A minibinder against a bacterial lysozyme

A glutamate sits on a helical stretch of the target, a lysozyme from Pseudomonadota, with its negative charge right beside a hydrophobic leucine. An 87-residue minibinder is modeled against this mixed surface. Every structure and every effect on binding described here comes from computation, not experiment.

The target sequence is: MLKNVIQTAIEPALALLPARMKSKKAVVMMLAIGLQESRFIHRRQIKGPARGLWQFESGGGVRGVLNFHTTAHLAKNIALERIGTADRAAIYNALEHDDVLAAVFARLLLWTDPRSLPVLGDVQAAWDLYLRTWRPGKPHRHTWDALYQQALKAVADYE

The starting binder is: MEKFKYLKQITYKKRFIPGKYIRAKLYKGEKSDKYKIILFPLKSPSPDAEEEYGVELDFENREEVKQFLSDFEDQYGPLLEFLKENE

Co-folded model of the target and the binder:
């Protein structure tokens, strides 16, 4: 249930981040991407390196967040306080089962894109942002519209 | 390789890991407006506590480090105050 993901992962993650990173637009993107990547069910890619509800890879999204100047010090500060280290491999391993830390990294990965977050309802801009930040190997566009609408509804109902 | 001058430190208790601490040391580049903060996980608040592998946070200028300290004011308020008093 998306309401549970908001309550247990996304809201706690945004509370650890600067207030300017907290918005309905961010929550919609995080829900849509999580649905596309794992349905919020699968934390481990079968025969592959992706881990956690947002399907991070150590040398992919985790490295991207830790090597991008404006997100690196936020990510390291939060990881050190939360899991005792800012080591990339340790963070990557933690993302499989620490949904709050995974949500922090998901939000920060979106922040690495220089554009404003898509306005609510702009499904194509949301898809384009997802492609630029997660760079999926097999982009399955046909599932996106329905999942994005579910994300929009979940945020609207959560208020 | 630019040298960094030590300015100030604080030690605070971790919120999520009981009995653990972090010492944050603030530095400024000697030939630039760059700043650095090094975070040391500690097992005690003692001044003599062993500083193991430090986590380095790099900032391009004063405004960037001020923003970071402000974003985490509950952790770093004393460093933010120090930086403001020495403007």
């Amino acid at each position: 249930m998306l309401k549970n993901v908001i309550q247990t992962a996304i809201e706690p993650a945004l509370a650890l981040l600067p207030a300017r990173m907290k918005s309905k637009k961010a929550v919609v993107m995080m829900l849509a991407i999580g649905l596309q990547e794992s349905r919020f069910i699968h934390r481990r890619q079968i025969k592959g390196p992706a881990r956690g509800l947002w399907q991070f890879e150590s040398g992919g999204g985790v490295r991207g967040v830790l090597n991008f100047h404006t997100t690196a010090h936020l990510a390291k500060n939060i990881a050190l306080e939360r899991i005792g280290t800012a080591d990339r491999a340790a963070i990557y391993n933690a993302l499989e089962h620490d949904d709050v830390l995974a949500a922090v990294f998901a939000r920060l990965l979106l922040w690495t894109d220089p554009r404003s977050l898509p306005v609510l309802g702009d499904v194509q801009a949301a898809w384009d942002l997802y492609l630029r930040t997660w760079r999926p190997g097999k982009p399955h566009r046909h599932t996106w519209d329905a999942l994005y609408q579910q994300a929009l509804k979940a945020v609207a109902d959560y208020e | 390789m630019e040298k960094f001058k030590y300015l100030k430190q604080i030690t605070y208790k971790k919120r999520f890991i009981p009995g653990k601490y972090i010492r944050a040391k603030l530095y400024k580049g000697e030939k630039s407006d760059k700043y650095k903060i090094i975070l040391f996980p500690l097992k005690s608040p003692s001044p003599d506590a062993e500083e193991e592998y430090g986590v380095e946070l790099d900032f391009e200028n004063r405004e960037e480090v001020k923003q970071f300290l402000s974003d985490f004011e509950d952790q770093y308020g004393p460093l933010l105050e120090f930086l403001k008093e020495n403007e």

The glutamate is target E81 and the leucine is L80, in a helical run that also includes H73, L74, K76, N77 and I78. Binder strands cover L80, K76 and H73, while a binder loop from K14 to I17 lies along E81 to I83. The binder's first helix reaches target P18, R20, H69 and the patch of H73, L74 and N77, and its second helix meets N77 and E81. Each design is made from the running best, initially the starting binder, and compared with it.

When F72->N and Y76->L are modeled together, the complex is destabilized. Binder F72, in a loop, gives up its packing against target L74, N77 and I78 for a hydrogen bond to N77. On the second helix, leucine lacks the hydroxyl of Y76, which bonded to N77, and keeps no steady contact. Binder Q75 also loses its bond to N77, and new packing by I22 and L39 does not compensate. Disturbing the partners of N77 may be the cost, but the substitutions cannot be judged separately.

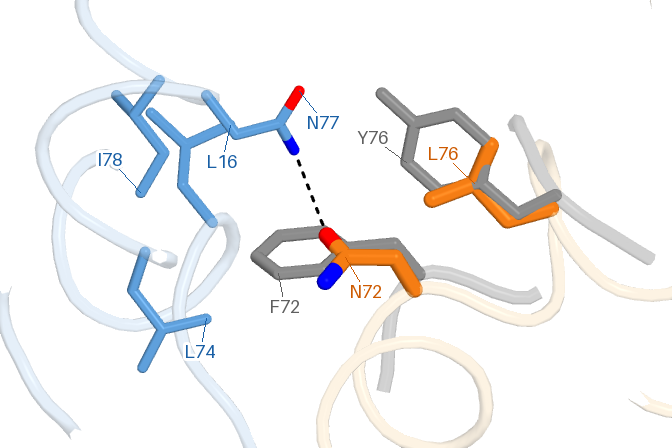
F72->N and Y76->L are shown near target L74, N77 and I78, with old side chains gray, new ones orange and target residues blue. In every panel, a dashed line is a polar contact in that particular model; some don't hold up in repeat predictions, and the text doesn't count them.

Swapped into the running best, I17->E and Q75->E severely impair predicted binding. Previously, binder loop residue I17 rested on target I83, and Q75 hydrogen-bonded to N77 and E81. The variant cannot be placed on the target with confidence, so its contacts are unknown. Plausibly, one new carboxylate is ill suited to the hydrophobic I83 and the other is repelled by E81.

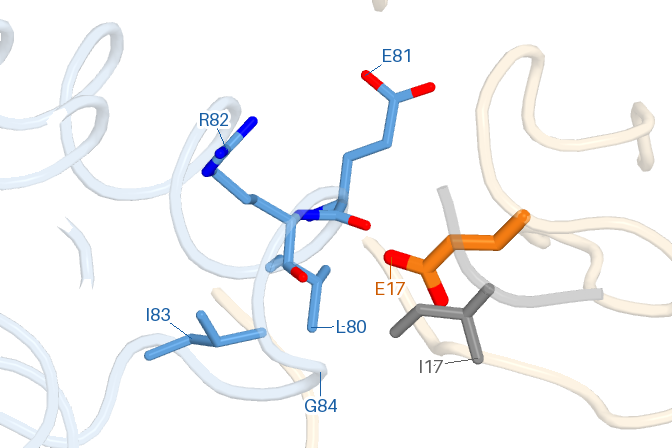
I17->E is shown near target L80 through G84, with the variant laid onto the earlier design's pose.

Introduced into the binder, R15->K gives a predicted affinity that is essentially conserved. This loop arginine packs against target E81, forms a salt bridge with it and hydrogen-bonds to it through the binder's backbone. Lysine keeps only the backbone bond, which suggests that the salt bridge contributes little. The running best is unchanged.

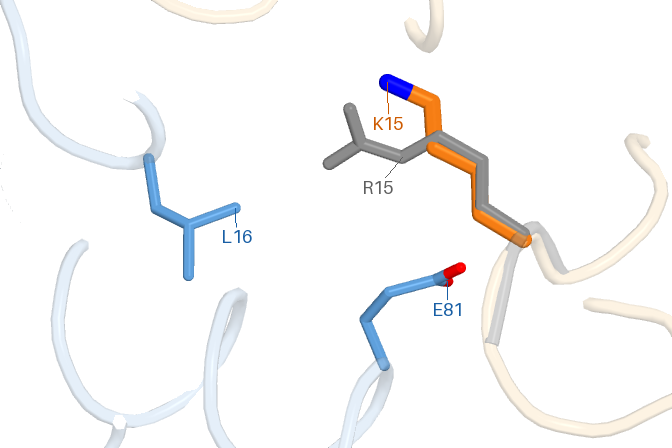
R15->K is shown with target L16 and E81.

Predicted binding, given R15->N and Q75->Y, drops. Asparagine keeps the same backbone bond to target E81 that lysine did. Tyrosine at binder position 75 still bonds to E81 but no longer to N77, while binder F16 loses its packing on target L16 and Y76 its packing on N77. Since the salt bridge appears dispensable, suspicion falls on the bulky tyrosine, although neither substitution is tested alone.

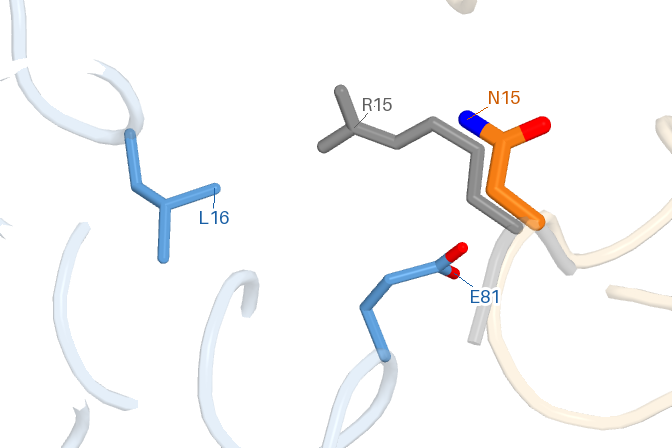
R15->N is shown with target L16 and E81.

When F68->V is modeled, the complex is greatly destabilized. From the binder's first helix, the phenylalanine ring spreads across target H73, L74 and N77, whereas the short valine reaches only H73. Binder Q75 also loses its hydrogen bonds to N77 and E81. The ring therefore seems both to cover this patch and to help seat the polar contacts nearby.

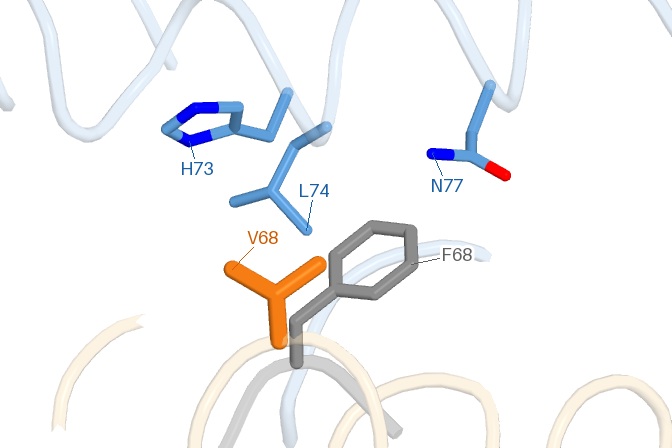
F68->V is shown against target H73, L74 and N77.

Made in the running best, P41->D and F59->V sharply impair computed binding. Both positions lie on binder strands. P41 packs against target L80, but aspartate only grazes L80 and G84. F59 rests on target H73, with which valine has no lasting contact. The bond from binder E64 to H69 and the packing of Q67 on R20 also disappear. A carboxylate beside a leucine is a plausible penalty, but the valine may share the blame.

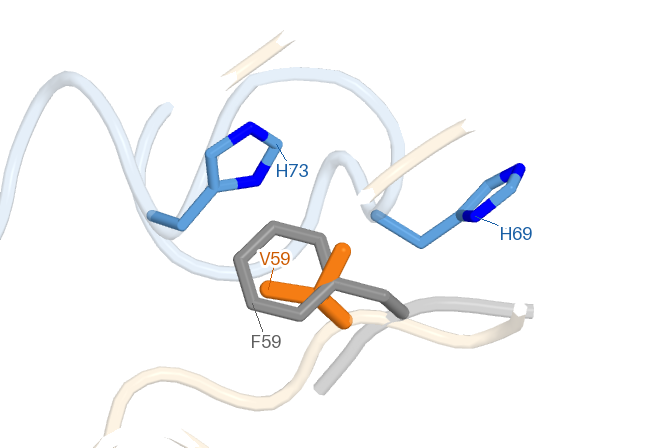
F59->V is shown with target H69 and H73.

Introduced together, G54->A and E60->N give a predicted affinity that is improved. In a binder loop, E60 merely packs against target H69, while asparagine hydrogen-bonds to it. Loop position 54 has no steady target contact before or after, yet its neighbor Y53 now packs on target T85 and bonds to both T85 and the backbone of A86. Alanine is less flexible than glycine and may steady that loop, though either substitution could account for the gain. Both are carried forward in the new running best.

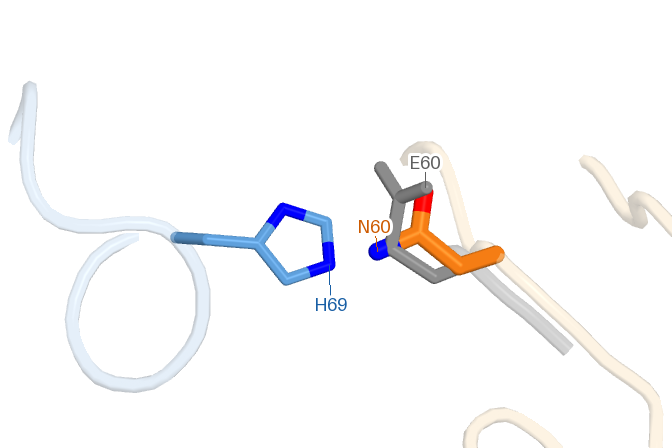
E60->N is shown with target H69.

Modeled binding, given F68->L, drops steeply. In the running best, binder F68 lies against target H73 and N77. Leucine, like valine, holds only H73, and binder Y53 loses its contacts with T85 and A86 some distance away. Both aliphatic replacements fare badly, so hydrophobicity alone appears insufficient here, and the breadth of the flat ring probably matters.

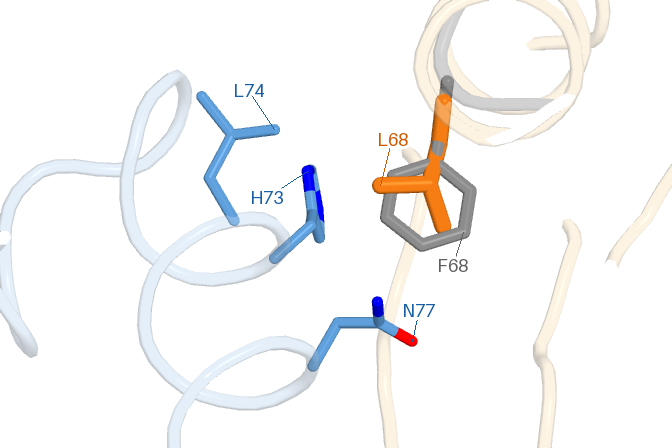
F68->L is shown against target H73, L74 and N77.

When P41->K and Y53->V are modeled, the stability of the complex is largely unaffected. Lysine still packs on target L80, presumably through its hydrocarbon stem. Valine gives up everything binder Y53 did at T85 and the backbone of A86 and D87. Binder A54 gains packing on L80, while V55 loses it on A86. Unless the changes offset each other, the tyrosine's hydrogen bonds are worth less than they appear. Neither substitution is kept.

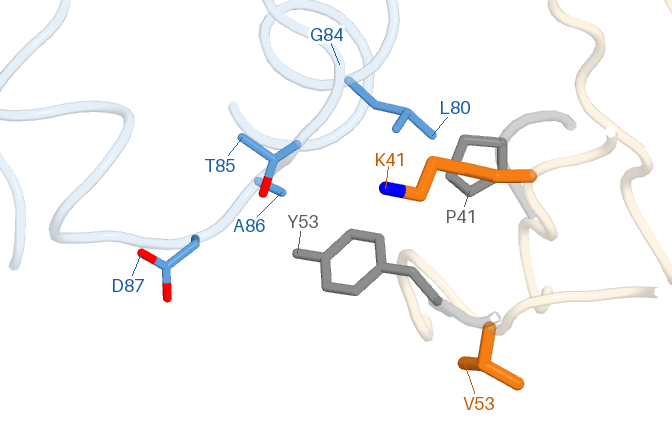
Y53->V and P41->K are shown near target L80, G84, T85, A86 and D87.

Swapped into the running best, I22->M and V55->I impair predicted binding. Both strand residues still pack on target L80, but isoleucine at binder position 55 retains A86 while losing K76. Binder P41 slips off L80 and Y53 loses some of its hold on T85 and D87, although I17 and Q75 gain packing on R82 and E81. The cluster around L80 may be sensitive to shape even when the replacements remain hydrophobic.

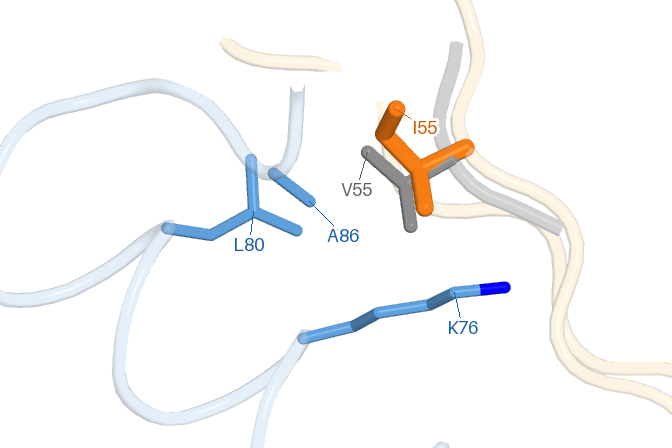
V55->I is shown against target K76, L80 and A86.

Introduced alone, K14->N gives a computed affinity that is improved. This binder loop lysine hydrogen-bonds to the backbone of target L80. Asparagine bonds instead to the backbone of E81 and packs against that residue. A short amide may suit this spot because it meets the main chain without having to immobilize a long, flexible side chain. This design becomes the running best.

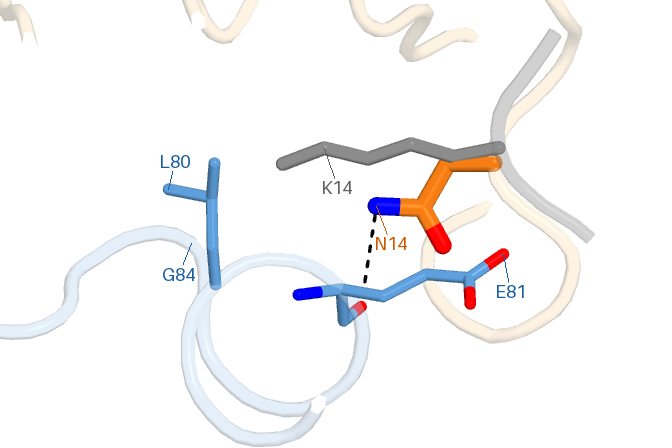
K14->N is shown with target L80, E81 and G84.

Predicted binding, given F59->N, stays about level. Asparagine makes only glancing contact with target H73, where the binder's ring had packed, and neighboring N60 loses its bond to H69. Neither contact seems essential. In hindsight, this points toward the aspartate as the problem in the earlier pairing of P41->D with F59->V, though asparagine is not valine and the background has changed. F59 stays.

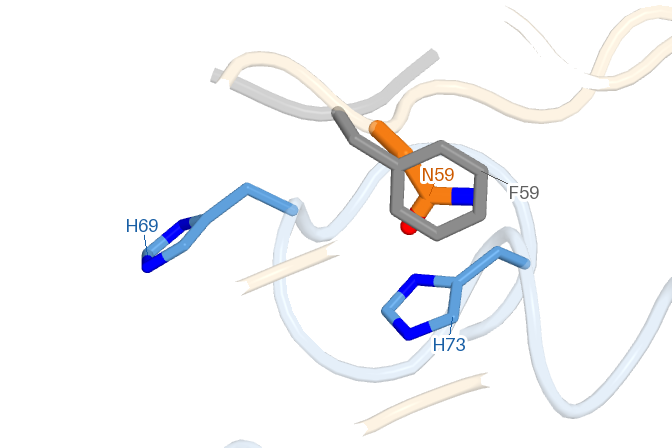
F59->N is shown with target H69 and H73.

When D71->E is modeled, the complex is about as stable as before. On the binder's first helix, either acid packs against target P18 and forms a salt bridge with R20. The flexible arginine can probably accommodate the extra methylene. The running best retains aspartate.

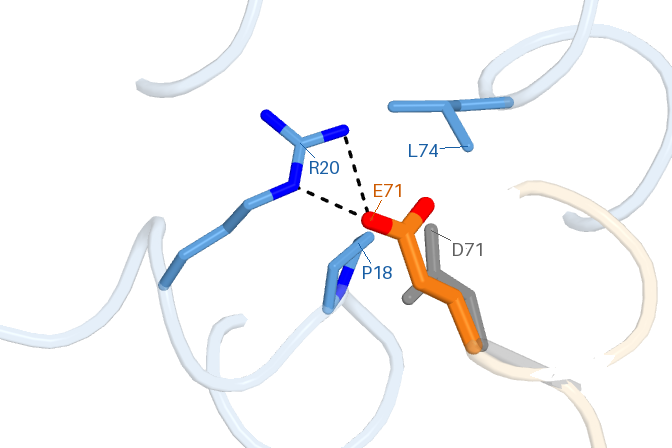
D71->E is shown with target P18, R20 and L74.

Placed in the running best, R15->M and Q67->R do not appreciably alter predicted binding. Methionine packs on target E81 without the salt bridge or the backbone bond, again suggesting that binder position 15 needs no charge. On the first helix, arginine packs on target R20 as Q67 did, but brings like charges close together. Solvent or the nearby binder D71 may soften that repulsion. Neither substitution is carried forward.

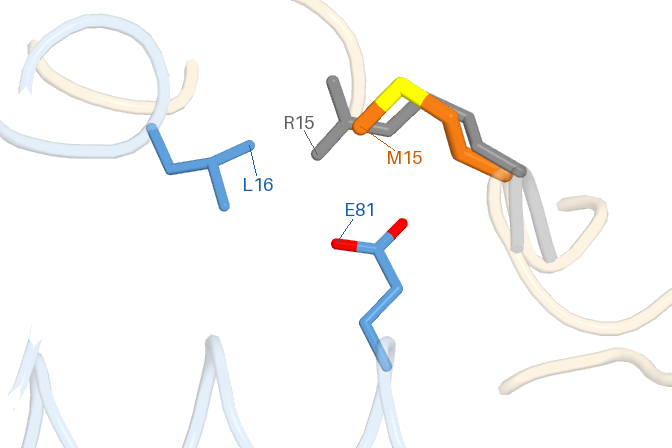
R15->M is shown with target L16 and E81.

Introduced into the binder's strands, Y12->M and P41->I give an expected affinity that is roughly conserved. Y12 only brushes target N77 and E81, so methionine forfeits little by making no steady contact. Isoleucine takes over the proline's packing on L80. Binder A54 gains contact with L80 as V55 loses it, and Y53 lets go of T85. Proline, lysine and isoleucine all offer hydrocarbon to L80, which may be what position 41 needs. The running best stands.

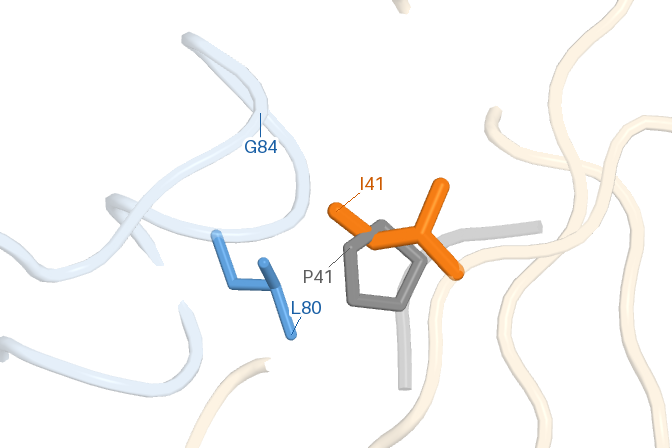
P41->I is shown with target L80 and G84.

Computed binding, given F72->A, stays about level. The binder's ring packs on target L74 and I78, whereas alanine merely skims N77, and the contacts do not explain why this loss costs so little. The result suggests that the earlier decline with F72->N and Y76->L came from losing the tyrosine, or from asparagine itself, more than from removing F72. The alanine is not kept.

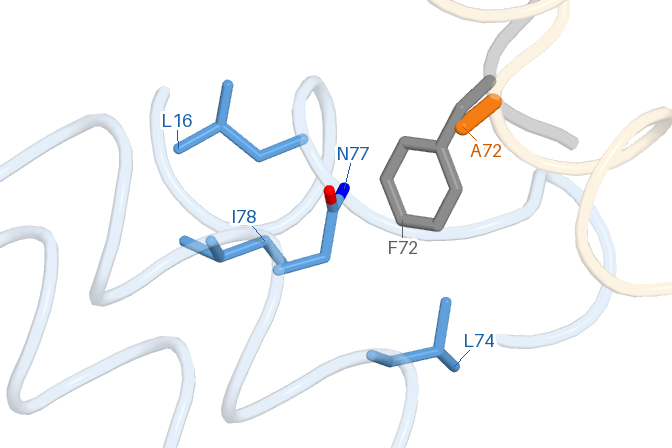
F72->A is shown near target L16, L74, N77 and I78.

The best design overall carries K14->N, G54->A and E60->N. It is predicted to bind far better than the starting binder, with a confidently modeled interface.

Its sequence is: MEKFKYLKQITYKNRFIPGKYIRAKLYKGEKSDKYKIILFPLKSPSPDAEEEYAVELDFNNREEVKQFLSDFEDQYGPLLEFLKENE

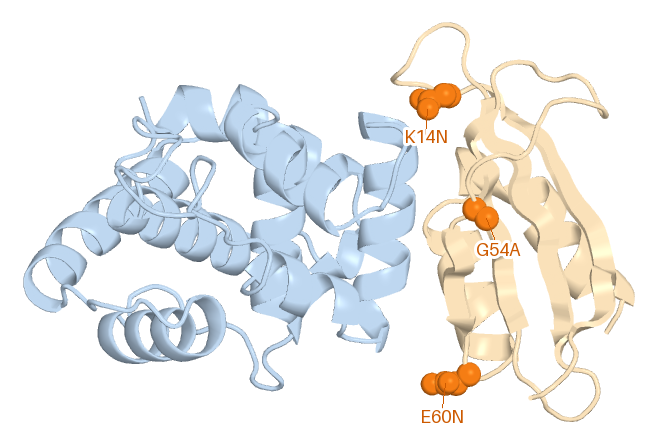
The whole final complex is shown with the target pale blue, the binder pale orange and the side chains that differ from the start as orange spheres.

The predictions favor, most clearly, phenylalanine at binder position 68, spanning target H73, L74 and N77, and a short amide at position 14, bonded to the backbone of E81. They also favor A54 and N60 as a pair. Evidence from paired substitutions supports keeping I22 and V55 around target L80, hydrocarbon at position 41, a hydrophobic residue at 17 against I83, and Q75 and Y76 as hydrogen-bonding partners for N77. Either acid serves at position 71, opposite R20, and positions 12, 15, 53, 59, 67 and 72 accept at least some change. The predictions disfavor smaller aliphatic residues at position 68 and, less certainly, new acids facing target L80, E81 or I83.